# Antibody side chains at a pentapeptide repeat surface

Target sequence: MNHRIQSRTHPTVNLRGAFIRHTDLSNADLRQADLSRVDASGAAFRNSDFQDALLSGTILRGADLTGARNLTAAQLAAAIIDEHTRLPNYIDRQTLTGKTGDTVGAGA

Starting antibody Fv: VH: QVQLVQSGAEVKKPGSSVKVSCKASGYTFSFYLINWVRQAPGQGLEWMGRIILINGNTDYNGKFKGRVTITADKSTSTAYMELSSLRSEDTAVYYCARLEFQYGRIEYWGQGTLVTVSS VL: DIVMTQTPLSLPVTPGEPASISCRSSKSLLHDIGVNLLYWYLQKPGQSPQLLIYQASNRASGVPDRFSGSGSGTDFTLKISRVEAEDVGVYYCAQLLELPYTFGGGTKVEIK

Modelled complex:
Amino acid sequence: MNHRIQSRTHPTVNLRGAFIRHTDLSNADLRQADLSRVDASGAAFRNSDFQDALLSGTILRGADLTGARNLTAAQLAAAIIDEHTRLPNYIDRQTLTGKTGDTVGAGA
Amino acid sequence: QVQLVQSGAEVKKPGSSVKVSCKASGYTFSFYLINWVRQAPGQGLEWMGRIILINGNTDYNGKFKGRVTITADKSTSTAYMELSSLRSEDTAVYYCARLEFQYGRIEYWGQGTLVTVSS
Amino acid sequence: DIVMTQTPLSLPVTPGEPASISCRSSKSLLHDIGVNLLYWYLQKPGQSPQLLIYQASNRASGVPDRFSGSGSGTDFTLKISRVEAEDVGVYYCAQLLELPYTFGGGTKVEIK
């Protein structure tokens, strides 16, 4: 890699609506990826890069986000996690609960 | 038009290895999964494993543990399946097939590669 | 592993007659979001498998409307309302809910 600033354009992965339950997507470049409404229950994203990825409605129940990079509390607030979702060390689960607990459901 | 074109038929001796190629075109190779499925003569379909092209990770059917290796070369849009320690019961047609994430379906299949293991 | 059981194993038909193939799974294939990850394939003689039905009931692109899929959970059916000569081959159900992906043993449809 040369010393110059790299291009700011990256191919974006579009997984919108995909079924990737229990899929191992560890060490993946997911920058700017559209993961909206993805079922990623039990999927692994260890050490994957989530910079500017879209997580609206993404199901992350039981998913492993250990070591995920550039993941923000705001991105996770748009997603669905549970007590089995493993988070990277820099995200405190308590900061998510009071702020996002009622994205609610519309019930039905 | 999505296409998966596989390498030609092979005749192998027991104990050797075979490596089947699957060249993809008509889509962005690195955004999908390639599955490998085999079919022994007169038999049904048997899933062998897959490669997740986004990160290169693999999953294998435990039935083949230690004998199957699935790889890919993103620069040529080609997936490979290598089966080692061949036995006569490994005689089969080997298919590559693309899994499309949005509906969780395998819709595009290669033409198949006959591997004959003769003693 | 999820076991997929197809019946019948052989189904001789007269062109123009209906056909029905059953597939039962050892575990529910109903995903949390309300879709069944059950698929039907046709393998015509000398050809690769082709997808007919995805997620139990949706026809793949280009599949004639004489093919329909139904069922949920563990019990699924593929129906052909009027069998044509081009429909001969072996039909397989498959599950893509969990690894290893598994197929039914096949149903050979042939003209009698």

The target was a pentapeptide repeat-containing protein from Hyphomicrobiales, possibly a single domain of it. The site lay in loops spanning Val13 to Ser26, together with Arg37, Asp39, Ser41, Ile59 and Arg61. All structures and effects described here came from computational prediction, not measurement.

Antibody residues are labelled heavy or light and numbered sequentially along each chain. Each step altered the parent sequence, meaning the best design up to that point.

## Step 1: heavy Q102Y

Heavy Gln102 lay in CDR-H3, its contacts unknown because the starting antibody could not be placed reliably on the target. Relative to the parent sequence, Q102Y weakened the predicted interaction and was dropped. The variant's placement was also uncertain, leaving no structural explanation.

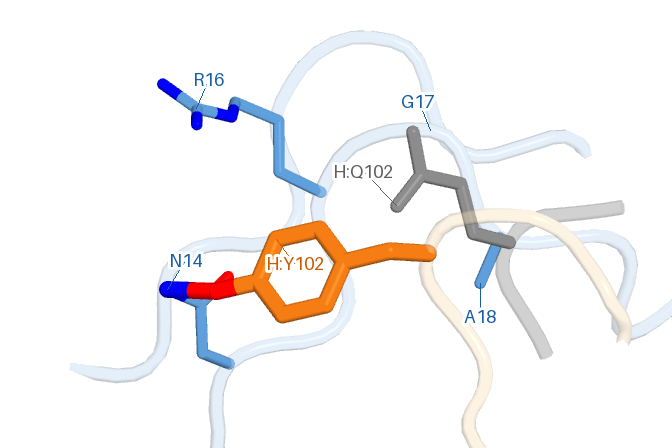
Heavy Q102Y near target Arg16, Gly17 and Ala18, with the old side chain gray, the new one orange and target residues blue. Dashes in these pictures mark polar contacts in a single prediction; the description keeps to bonds found in a majority of the models.

## Step 2: light H31S

Light His31, in CDR-L1, likewise had no assignable contacts. According to the prediction, H31S made the antibody better at holding the target, and it was kept. A defined complex now emerged, with Ser31 grazing target Phe19, Arg21 and Asp39. Since serine touched so little, the benefit may have come from removing a bulky ring.

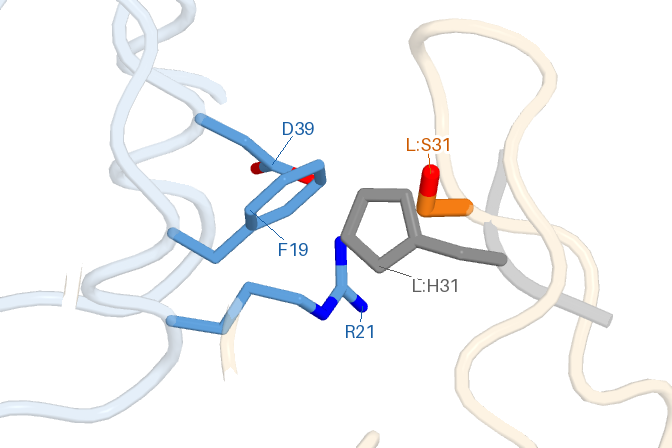
Light H31S with target Phe19, Arg21 and Asp39.

## Step 3: heavy F31Y/I52V and light D32L

Heavy Phe31 rested against target Pro11, and heavy Ile52 against Thr23 and Asp24. Light Asp32 formed a salt bridge with target Arg61, hydrogen-bonded to Ser41, touched Ile59 and lay near the like-charged Asp39.

With these swaps, predicted binding fell sharply, and the parent sequence stood. No reliable complex remained. Leucine cannot form a salt bridge, a plausible cost, but no single swap could be blamed.

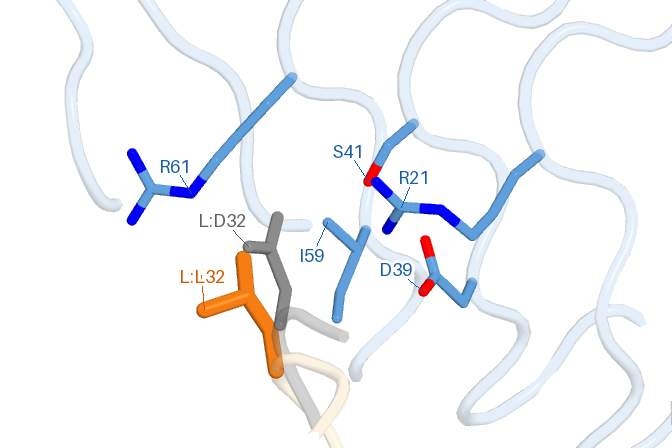
Light D32L with target Asp39, Ser41, Ile59 and Arg61.

## Step 4: heavy I52D/N55Y/N57S

All these positions lay in CDR-H2. Ile52 met target Thr23 and Asp24; Asn55 hydrogen-bonded to the backbone of Asp24 and Ser26 and touched Leu25; Asn57 bonded to both the backbone and side chain of Asp24.

The modelled interaction became far weaker, and the set was discarded. The antibody's position was again uncertain. Removing both amides while adding an acid near target Asp24 probably disrupted this polar patch.

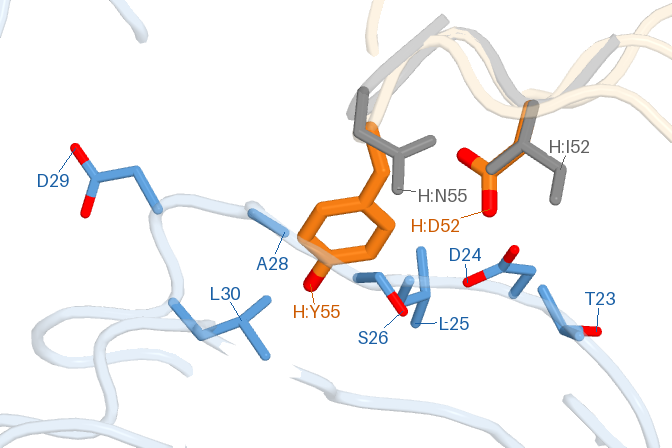
Heavy N55Y and I52D, overlaid on the earlier design's pose, near target Thr23 to Ser26.

## Step 5: heavy N55D

This swap changed only heavy Asn55, the partner of the target backbone at Asp24 and Ser26. The antibody was predicted to hold the target far worse, so asparagine stayed. No dependable complex was found. Aspartate has nearly the same shape, but it cannot donate hydrogen bonds and might be repelled by target Asp24.

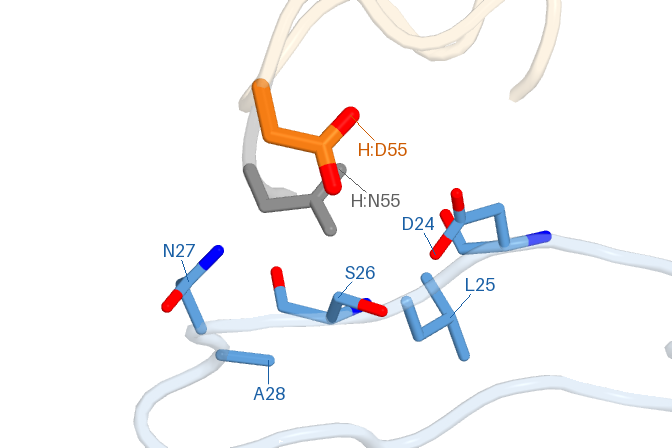
Heavy N55D with target Asp24, Leu25 and Ser26.

## Step 6: light I33K/L97Y/E98D

In CDR-L1, Ile33 lay against target Phe19 and Ile59. In CDR-L3, Leu97 touched target Arg21 and hydrogen-bonded to it through the backbone, while Glu98 only brushed His22.

Predicted binding rose greatly, and all three swaps entered the parent sequence. Lys33 kept the old contacts, reached target Asp39 and hydrogen-bonded to the backbone of Gly17 and Arg37. Tyr97 behaved much as leucine had. Asp98 formed a salt bridge with target Arg21 and a hydrogen bond with His22. Meanwhile, light Asp32 lost both its Ser41 bond and its unfavorable closeness to Asp39. The new polar contacts probably helped, although this step could not divide the credit.

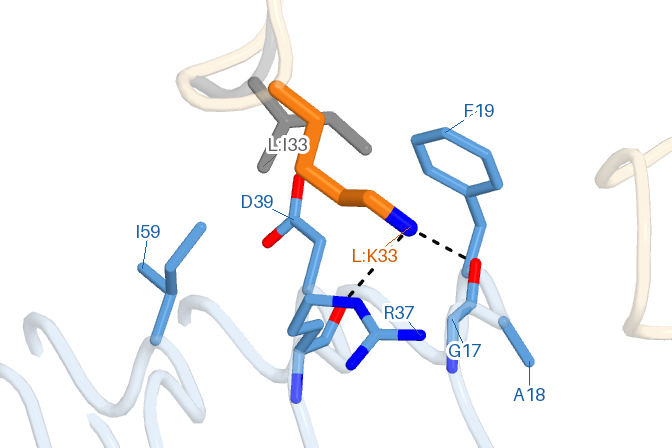
Light I33K with target Gly17, Phe19, Arg37, Asp39 and Ile59.

## Step 7: light Y101P

Light Tyr101, in CDR-L3, had no consistent target contact. Y101P left the predicted interaction neither stronger nor weaker and was not adopted. Proline made no steady contact either, suggesting that the position lay outside the interface.

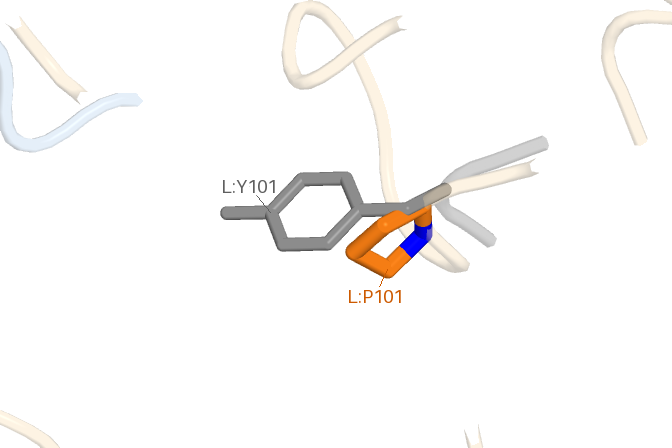
Light Y101P, with no target residue close enough to draw.

## Step 8: light D98Q

Light Asp98 engaged target Arg21 and His22. According to the prediction, D98Q made the antibody worse at holding the target, and it was rejected. The longer, neutral glutamine lost the salt bridge and hydrogen bond and merely skimmed His22. This single swap suggested that Asp98 itself mattered.

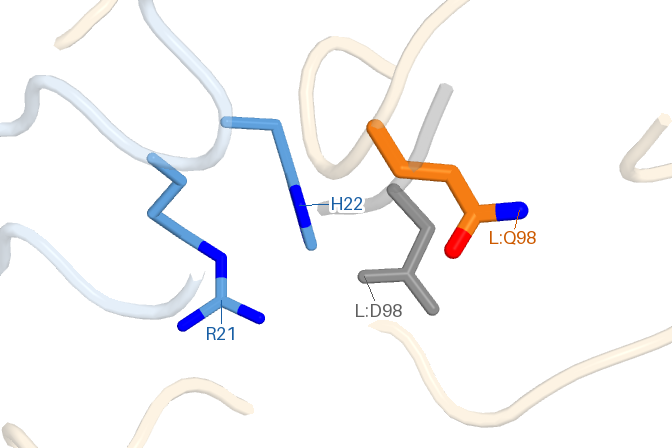
Light D98Q with target Arg21 and His22.

## Step 9: heavy Q102K

Heavy Gln102 now lightly touched target Arg16 through Phe19. With Q102K, predicted binding stayed put, and glutamine was retained. Lysine made similarly faint contact with Gly17 through Phe19. The position seemed to tolerate a flexible chain, although tyrosine had fared worse in the starting antibody.

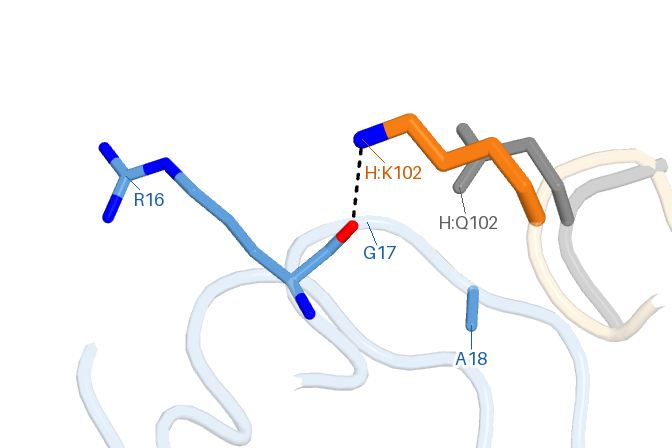
Heavy Q102K with target Arg16, Gly17 and Ala18.

## Step 10: light L99T

Light Leu99, in CDR-L3, leaned on target His22. L99T left the modelled interaction about as strong, and the parent sequence was unchanged. The smaller threonine made no lasting contact, so leucine's packing apparently contributed little.

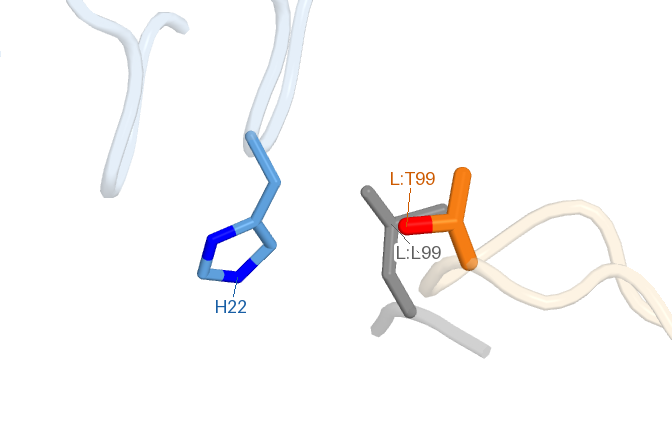
Light L99T with target His22.

## Step 11: light V35E

Light Val35, in CDR-L1, sat against target Phe19. V35E was predicted to make the antibody no better or worse at holding the target and was not kept. Glutamate still touched the ring, perhaps using its methylene groups while its charge stayed in solvent.

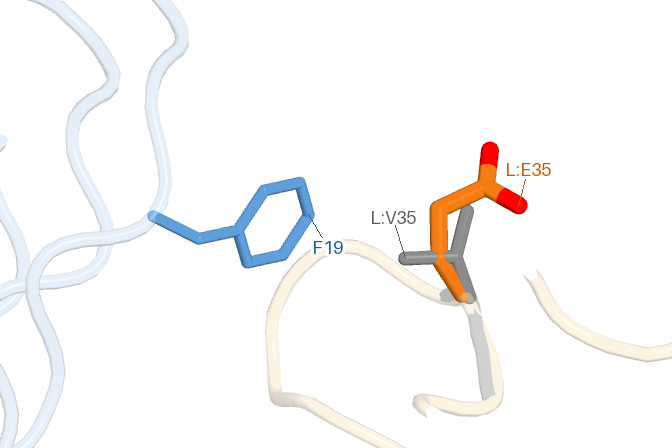
Light V35E with target Phe19.

## Step 12: light K33L/Y97L/D98E

Lys33 bonded to the target backbone at Gly17 and Arg37, Tyr97 lay along Arg21, and Asp98 held Arg21 and His22. With these swaps, computed binding went down, and they were set aside.

Leu33 touched target Phe19 and Asp39 without the hydrogen bonds, and Leu97 preserved tyrosine's contacts. Glu98 lost the salt bridge despite its charge, suggesting that length also mattered. Light Asp32 again approached target Asp39 and bonded to Ser41. The individual costs could not be separated.

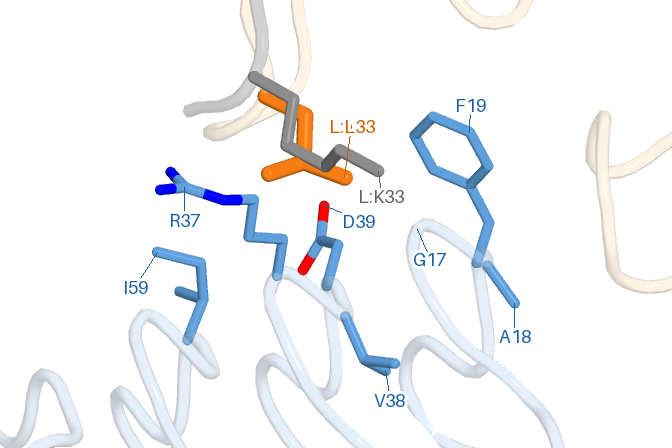
Light K33L with target Gly17, Phe19, Arg37 and Asp39.

## Step 13: light D98P

Light Asp98, still paired with target Arg21 and His22, was replaced alone. Relative to the parent sequence, D98P weakened the predicted interaction and was dropped. Proline made no steady contact, and light Tyr97 lost its backbone bond to Arg21, perhaps because the loop shifted. Light Asp32 picked up a salt bridge to Arg21 but also neared Asp39, and the rearrangement evidently did not compensate.

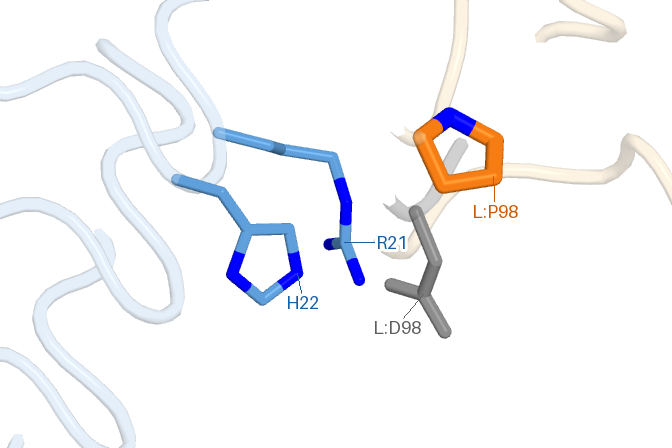
Light D98P with target Arg21 and His22.

## Step 14: heavy I52L

Heavy Ile52 rested on target Thr23 and Asp24. According to the prediction, I52L made the antibody better at holding the target, and it was carried forward.

Leucine instead met target Leu25, which heavy Ile54 ceased to touch. Branching one carbon farther out may have let it reach this hydrophobic partner. Across the interface, light Lys33 settled against target Gly17 and Arg37, despite sharing the arginine's charge.

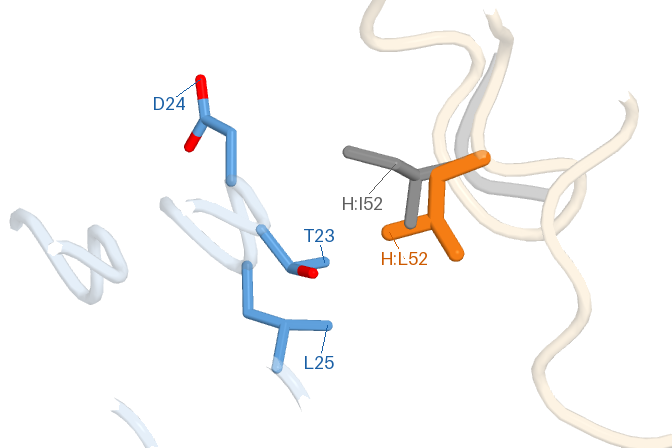
Heavy I52L with target Thr23, Asp24 and Leu25.

## Step 15: heavy L33T

Heavy Leu33, in CDR-H1, only grazed target Thr23. With L33T, predicted binding held level, and leucine remained. Threonine made no regular contact, but there had apparently been little to lose.

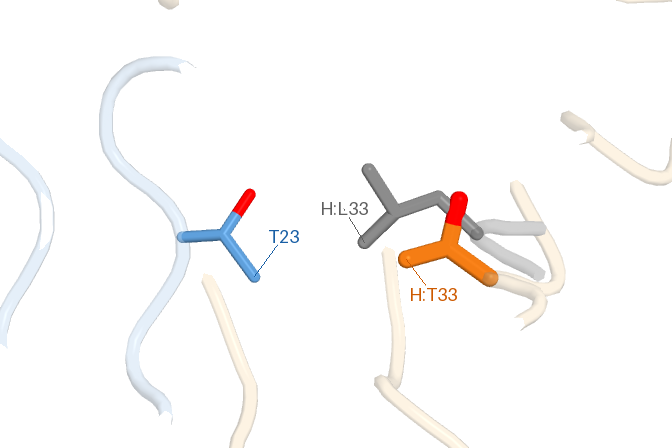
Heavy L33T with target Thr23.

## Step 16: heavy G104S and light D98N/L99F

Heavy Gly104, in CDR-H3, brushed target Phe19. Light Asp98 bonded to target Arg21 and His22, and light Leu99 touched His22. The swaps weakened the modelled interaction and were rejected.

Ser104 pressed against Phe19 and Phe99 against His22. Asn98 kept the His22 hydrogen bond but lost the salt bridge. Heavy Arg50 also lost its bond to the His22 backbone, and light Lys33 its packing with Gly17 and Arg37. Loss of the charge at light 98 was a plausible cause, though not an isolated one.

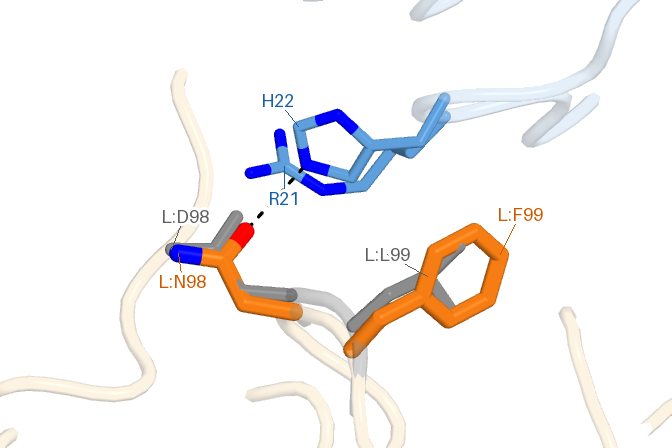
Light D98N/L99F with target Arg21 and His22.

## Step 17: heavy F31S/L52I and light L37I

Heavy Phe31 now lay against target Val13 and Leu25, heavy Leu52 against Leu25, and light Leu37 against Phe19. The variant was predicted to hold the target less well and was discarded.

Ser31 made no steady contact, Ile52 returned to Thr23 and Asp24, and Ile37 still touched Phe19. Heavy Ile54 regained Leu25, while light Lys33 drew back from Gly17 and Arg37. Undoing I52L probably contributed, and losing the aromatic ring may have added to the cost.

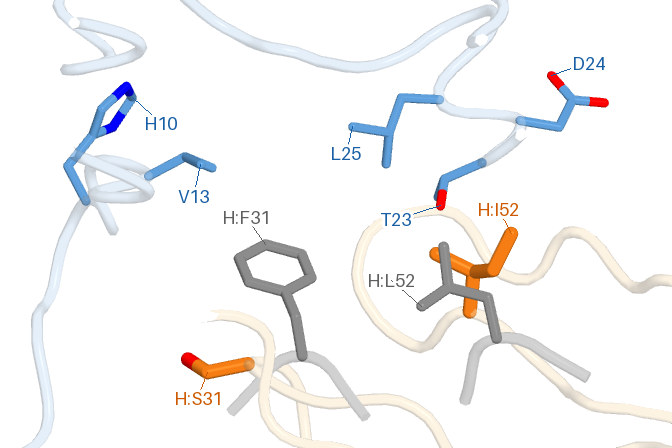
Heavy L52I/F31S with target Val13, Thr23, Asp24 and Leu25.

## The resulting design

The best design carried heavy I52L and light H31S/I33K/L97Y/E98D. Its predicted binding was far better than that of the starting antibody, and its interface was modelled with confidence.

Final sequence: VH: QVQLVQSGAEVKKPGSSVKVSCKASGYTFSFYLINWVRQAPGQGLEWMGRILLINGNTDYNGKFKGRVTITADKSTSTAYMELSSLRSEDTAVYYCARLEFQYGRIEYWGQGTLVTVSS VL: DIVMTQTPLSLPVTPGEPASISCRSSKSLLSDKGVNLLYWYLQKPGQSPQLLIYQASNRASGVPDRFSGSGSGTDFTLKISRVEAEDVGVYYCAQLYDLPYTFGGGTKVEIK

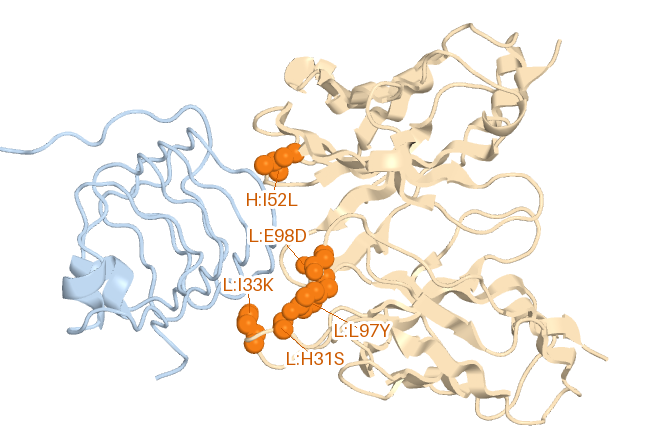
The final complex, with the target pale blue, the antibody pale orange and side chains that differ from the start as orange spheres.

## What the predictions favored

Target Arg21 and His22 favored a short acid at light 98; every variant with a longer or neutral residue there did worse. Near target Asp24, the predictions favored asparagine at heavy 55, alongside the hydrogen-bonding heavy Asn57. Target Leu25 suited leucine at heavy 52, with heavy Phe31 nearby.

Around target Phe19, the best design used a small serine at light 31, hydrophobic packing from light Leu37, and a backbone pairing from heavy Phe101, which also touched Leu15 and Ile20. Light Lys33 reached the target backbone and light Asp32 paired with Arg61, though neither was varied alone.

The changes to avoid were an acid at heavy 55, a return to isoleucine at heavy 52 and replacement of light Asp98. The single swaps at heavy 33 and light 35, 99 and 101 made little predicted difference.